# Minibinder edits against phosphonoacetaldehyde hydrolase

The target is a bacterial phosphonoacetaldehyde hydrolase.

Target sequence: MKIQAVIFDLAGTTVQDDNSVVKCLDDALRAGGYEVAFAELNGRMGIPKPLAVRQVATGASDEEIEAIHADFQRRMIAFYRETPDVKEIEGASDTFRWLKSKGIKIGLDTGFDRATVEVLLNRLPWQGLIDASVTSDEVERGRPHPDLIFEAMKRLGVSDVEAVAKVGDTPSDLGEGTSAGCGMVIGVWAGTHTQEQLSSYPHTHLIESVADLPSLLERLDVLA

Starting binder sequence: SERRIRRLRAELEDIRELIEKWAKQIVESKEKVEKAIEEGASEEEIEEAAMFYPIVIAAYFLSKKRYRSIAEELEEAERELAAEQ

Here is the predicted structure of the unmutated complex.
């Protein structure tokens, strides 16, 4: 088996997240009149944000959910635009450069919408490194459905899902990669979930960080 | 080489452990859905519980496919080593 593409998640996988996404969501929910425990919010990271709002804002109307989601988007965009330091997870861009040196294509998929992702990507030192990205508003179904992976493959020009590795830090990432039938489904535990938490969800491999991906791929002899 | 053979054997052992884990989780996931229905959980709660079940089934069959593929690779590597000696 030879890997042709790797598809990464953003916050918690390749981008540092000091609970900023959960904070923005909590602020939007409180402004909408809902108080939700941190654990419930954190447990829903990685899925489409309107769905996450619906699941935690019990009894909210469709109009309330749309308003809270729009408020979250505004807060998230303001955060990425205004924060002094938007930082990658240590070693992320080095890993991207290494993958490119092996002829492996690099995709991103995310639970964020396109507008948020464009602001975030403009703050990162990834110019020329990312071959394609797909956002939750660009597909019919979000994680853990395979839709983001299949669209990323289309944009990357990769037709064999067994030649794709999905890398993420949440159960929804692992479910997404498994649902798609990716040849490798890799959990990273330096993100929002512990190694023990991720180990109970379908995966092929667990590593600490995206920085460990080159050594894993070399050890498994999946490079061309 | 002998190093490649050792790696392939280690991979097969790791995959075997995952197959056993996913087989157990298939049963547990099915029971979780059945219990939610019996207890009158909301349709939303039942749907959430049910979403995991087909994913772990996919993991099980994908892991078995990987196991077969690596086992075939191991057989080829062993034949190549024997031919070199």

Every structure and binding outcome here is predicted by computation, and none is measured.

Mutant 1. For R7K + A58M, we'd expect binding on par with the incumbent, which is the starting design. In the binder's first helix, Arg7 forms a salt bridge with target Asp221 and hydrogen bonds to the backbone of Arg219 and Leu220, whereas lysine only grazes Arg219. In the second helix, Met58 lies against target Thr178 and Ser179, where alanine just brushes Thr178. A loss and a gain may cancel, and neither edit is kept.

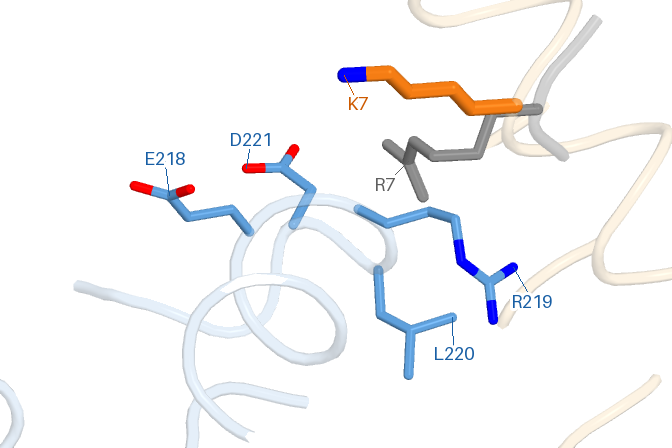
R7K near target Arg219, Leu220 and Asp221, with the old side chain in gray, the new one in orange and target residues in blue. In every panel, a dashed line is a polar contact in that particular model; some don't hold up in repeat predictions, and the text doesn't count them.

Mutant 2. For A59L + R66N, the predicted result is a large loss of binding relative to the incumbent. Binder Ala59 sits against target Pro202 and binder Arg66 against Thr204, but the mutant has no reliable placement on the target. Leucine may be too bulky for the alanine's space, or asparagine too short to replace arginine.

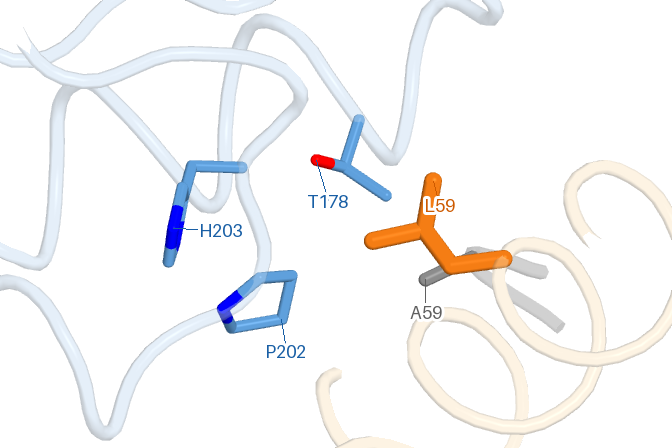
A59L beside target Thr178, Pro202 and His203.

Mutant 3. Think of E11S + A59V as a major downgrade to predicted binding. Binder Glu11 rests on target Leu220 in the incumbent, and the mutant again cannot be docked with confidence. Two larger residues at position 59 now accompany steep losses, suggesting little room beside target Pro202, although neither is tested alone.

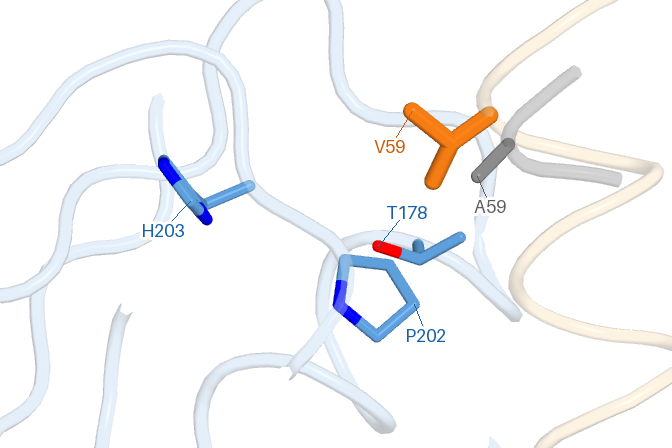
A59V beside target Thr178, Pro202 and His203.

Mutant 4. The predicted effect of Q25N + K65M is much weaker binding. In the incumbent, binder Gln25 hydrogen bonds to the backbone of target Ser200, and binder Lys65 pairs with Glu162. The mutant's binding mode is unresolved. Asparagine is one carbon shorter and methionine is uncharged, so both polar links may be lost.

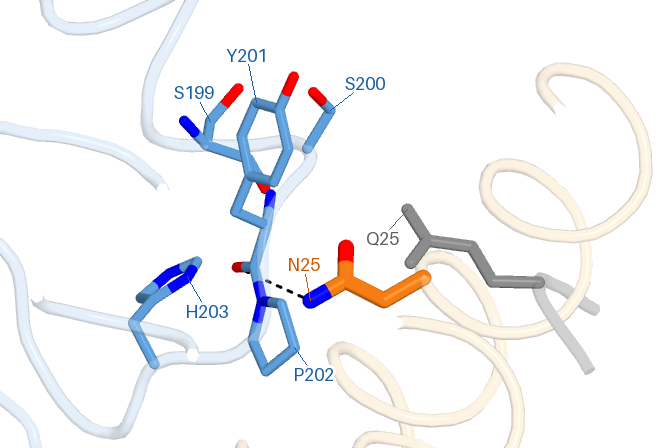
Q25N beside the target stretch from Ser199 to His203.

Mutant 5. R7Q + A58H seems, in the model, to hurt binding badly. Binder Gln7 gives up the arginine's salt bridge and hydrogen bonds, keeping a faint contact with target Arg219, and binder Glu11 leaves Leu220. His58 only skims target Thr178 and Gly181. Unlike methionine in mutant 1, it appears to offer little to offset losing Arg7.

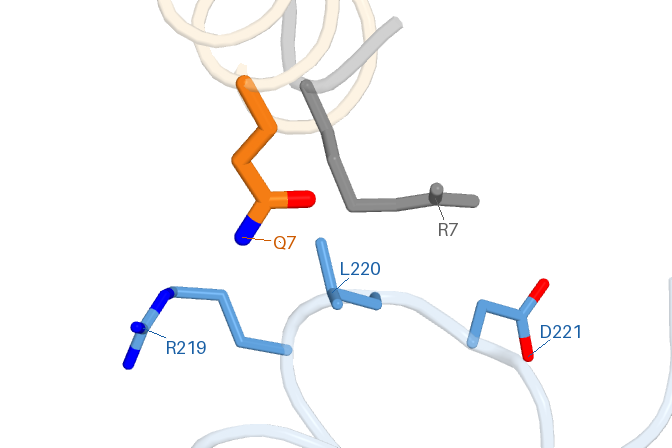
R7Q near target Arg219, Leu220 and Asp221.

Mutant 6. For R7V + E11D, binding is expected to be weaker than the incumbent's. Binder Val7 makes no lasting contact with the target, while Asp11 trades the glutamate's contact with target Leu220 for a salt bridge to Arg219. That new pair apparently cannot make up for the lost interactions.

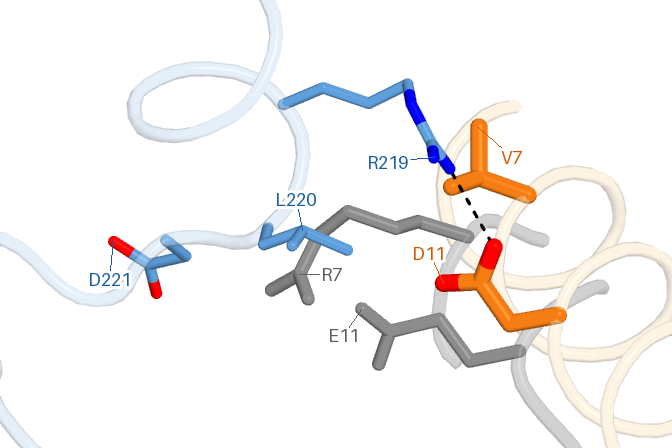
R7V + E11D near target Arg219, Leu220 and Asp221.

Mutant 7. With W22H + I55T, the computed result is a steep drop in binding. Binder Trp22 covers target Tyr201, Pro202 and His203, while binder Ile55 fits among Pro144, Gly175, Thr178 and Pro202. No dependable complex emerges for the mutant. Both replacements are smaller and more polar, which probably erodes the hydrophobic center of the interface.

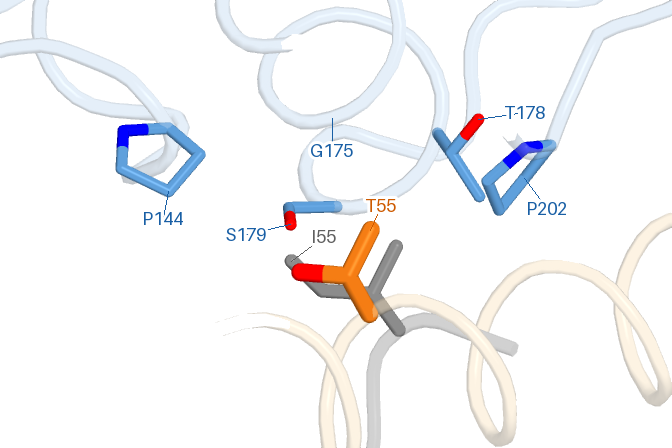
I55T among target Pro144, Gly175, Thr178, Ser179 and Pro202.

Mutant 8. Think of W22H + F52N as a severe downgrade to modelled binding. Binder Phe52 normally joins Trp22 against target Tyr201 and Pro202, and without the pair the binder's position is uncertain. Tyrosine and proline rings generally suit broad aromatic partners, but the cost cannot be divided between the edits.

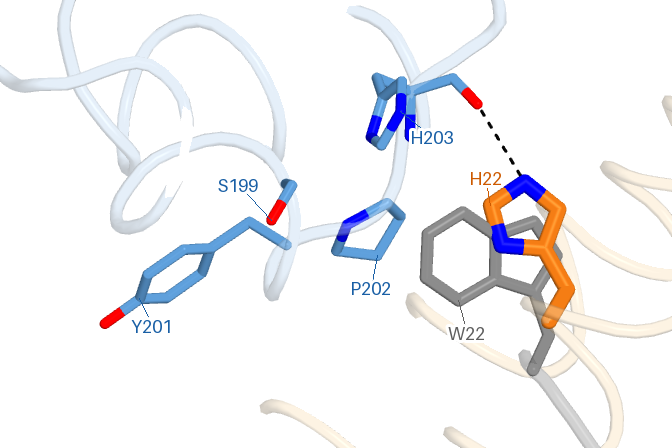
W22H beside target Ser199, Tyr201, Pro202 and His203.

Mutant 9. The computed effect of R7W + Q25F is that binding weakens. Binder Trp7 leans on target Arg219 without the arginine's polar bonds, and Phe25 merely brushes target Ser200, whose backbone glutamine bonds to. Binder Arg4 picks up target Asp221 and binder Glu11 hydrogen bonds to His205, but binder Leu62 leaves Gly181. Aromatic bulk seems a poor substitute for these polar side chains.

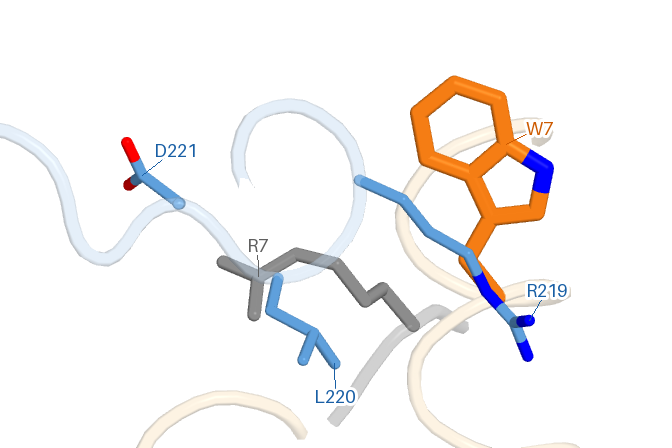
R7W near target Arg219, Leu220 and Asp221.

Mutant 10. R4K + F52H looks very damaging to predicted binding. Neither arginine nor lysine at binder position 4 holds a target contact. His52 loses the phenylalanine's contact with target Pro202 and scarcely reaches Tyr201, and binder Glu11 slips off Leu220. Position 52 is the likelier cause, suggesting that a smaller, polar ring is not enough there.

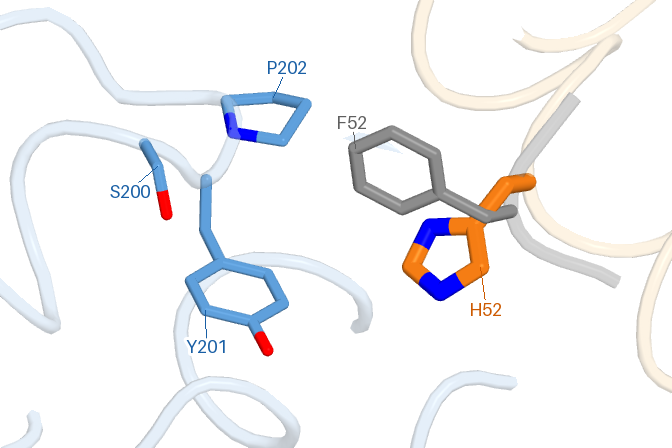
F52H beside target Ser200, Tyr201 and Pro202.

Mutant 11. For E45K + A58K, binding is expected to be stronger than the incumbent's. Binder Lys58 lies along target Thr178 and Ser179, as methionine does, and adds a hydrogen bond to the Ser179 backbone. Binder Leu18 also gains target His203. Lys45 replaces a glutamate with no steady contact and brings a like charge near target Arg44. Lys58 is thus the more plausible source of the gain, though it is not isolated. Both edits carry forward in the new incumbent.

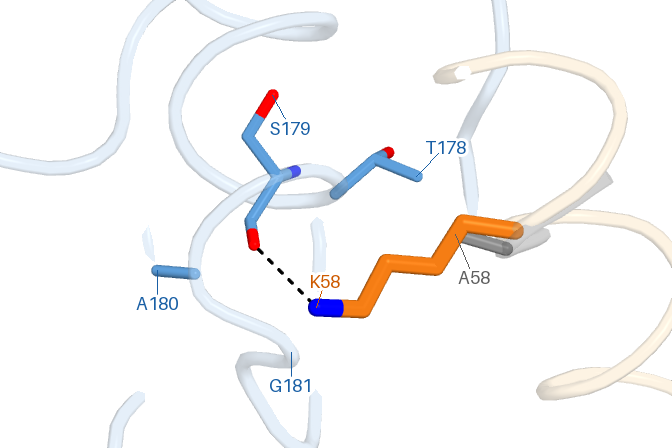
A58K beside target Thr178, Ser179, Ala180 and Gly181.

Mutant 12. For I55M + L62Q, the prediction is a loss of binding relative to the new incumbent. Binder Met55 keeps target Pro144 and Gly175 but loses Thr178 and Pro202, so branched isoleucine may fill this site better. Gln62 swaps the leucine's light contacts with target Thr178 and Gly181 for a hydrogen bond to the Cys182 backbone. Binder Glu73 also ends up near the like-charged target Asp221.

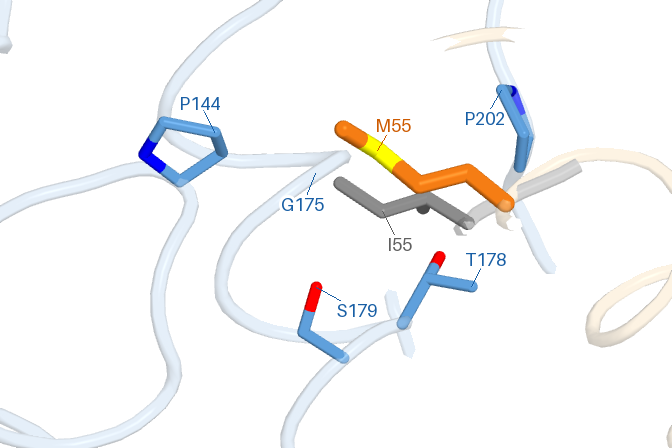
I55M among target Pro144, Gly175, Thr178, Ser179 and Pro202.

Mutant 13. Think of F52P + K58D as a large downgrade to expected binding. The edits remove the binder's aromatic contact with target Tyr201 and Pro202 and its hydrogen bond donor to Ser179, and the model finds no convincing fit. Proline may also distort the binder's helix, while aspartate is short and poorly matched to a backbone carbonyl.

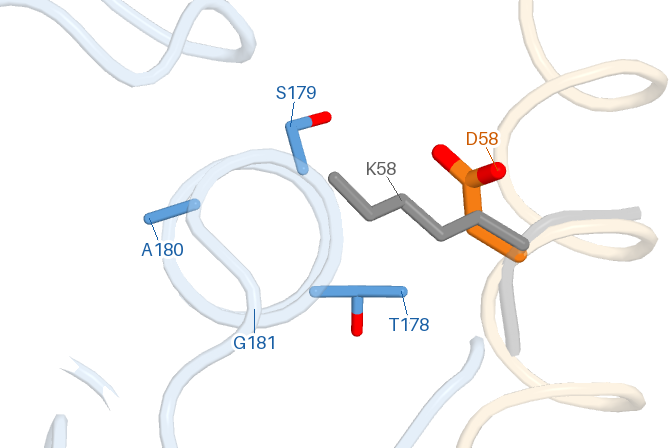
K58D beside target Thr178, Ser179, Ala180 and Gly181.

Mutant 14. The predicted effect of R16A + P54A is stronger binding. Neither binder position holds a target contact before or after. Elsewhere, binder Met51 gains target His145, binder Leu18 loses His203, and binder Lys45 is no longer close to Arg44. The contacts do not clearly explain the gain, though replacing proline with alanine may steady the second helix. This mutant becomes the incumbent.

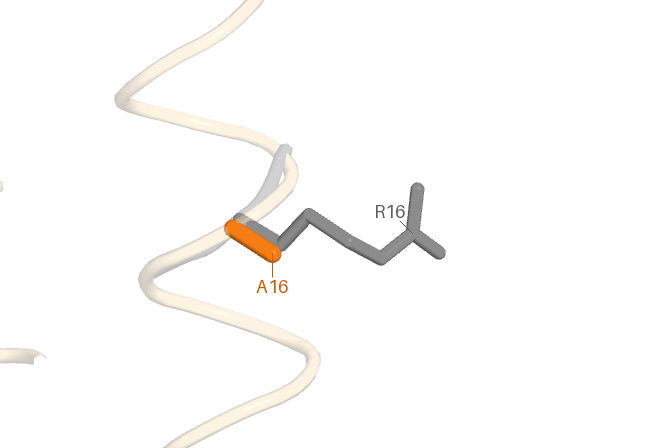
R16A, with no target residue close enough to be drawn.

Mutant 15. E11M + K65R seems binding-neutral in the prediction. Binder Met11 rests on target Leu220 as glutamate does, and Arg65 preserves the salt bridge to target Glu162. Binder Arg7 gains packing against Asp221, while binder Arg66 loses Thr204. Each replacement appears to do its predecessor's job, and the incumbent stays.

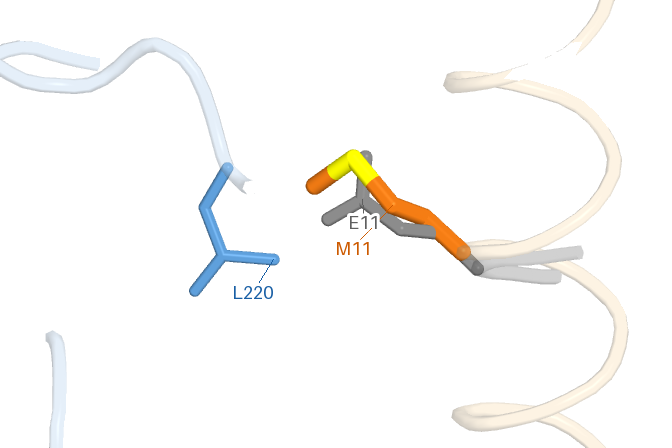
E11M beside target Leu220.

The best design overall is mutant 14, carrying R16A + E45K + P54A + A58K. It has a confidently modelled interface and is predicted to bind far better than the start.

Final binder sequence: SERRIRRLRAELEDIAELIEKWAKQIVESKEKVEKAIEEGASEEKIEEAAMFYAIVIKAYFLSKKRYRSIAEELEEAERELAAEQ

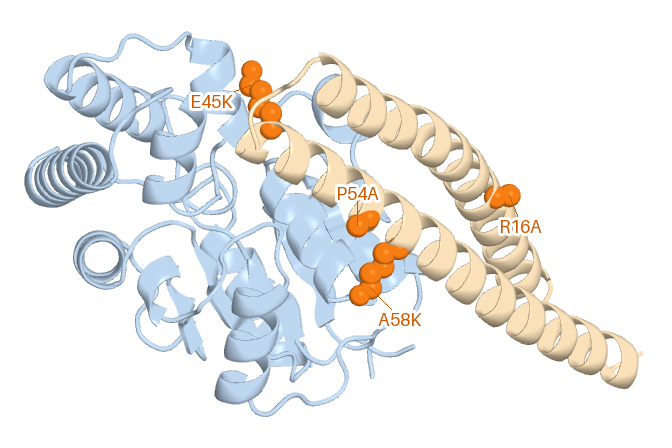
The whole final complex, with the target in pale blue, the binder in pale orange and the side chains that differ from the start as orange spheres.

The predictions favor a hydrophobic center around target Pro202, although every inference here rests on paired edits. That means large aromatics at binder positions 22 and 52, isoleucine at 55 reaching toward target Pro144 and Thr178, and a small alanine at 59. Binder Val56 also contacts Pro202, with Met51 against Pro144 and His145, Leu18 against Thr204 and Leu62 against Gly181.

Around that center, the models favor long polar side chains: binder Arg7 for target Asp221 and the Leu220 backbone, Gln25 for the Ser200 backbone, Lys58 for the Ser179 backbone, and lysine or arginine at 65 for Glu162. Position 11 accepts glutamate or methionine against target Leu220. The final model also links binder Lys21 to target Ser199, Glu48 to Arg44, and Arg66 to Gly183 and Thr204. Away from the contacts, alanines at binder positions 16 and 54 are favored as a pair.

The predictions argue against smaller or polar residues at binder positions 22, 52 and 55, added bulk at 59, histidine or aspartate at 58, and giving up Arg7 without a gain elsewhere.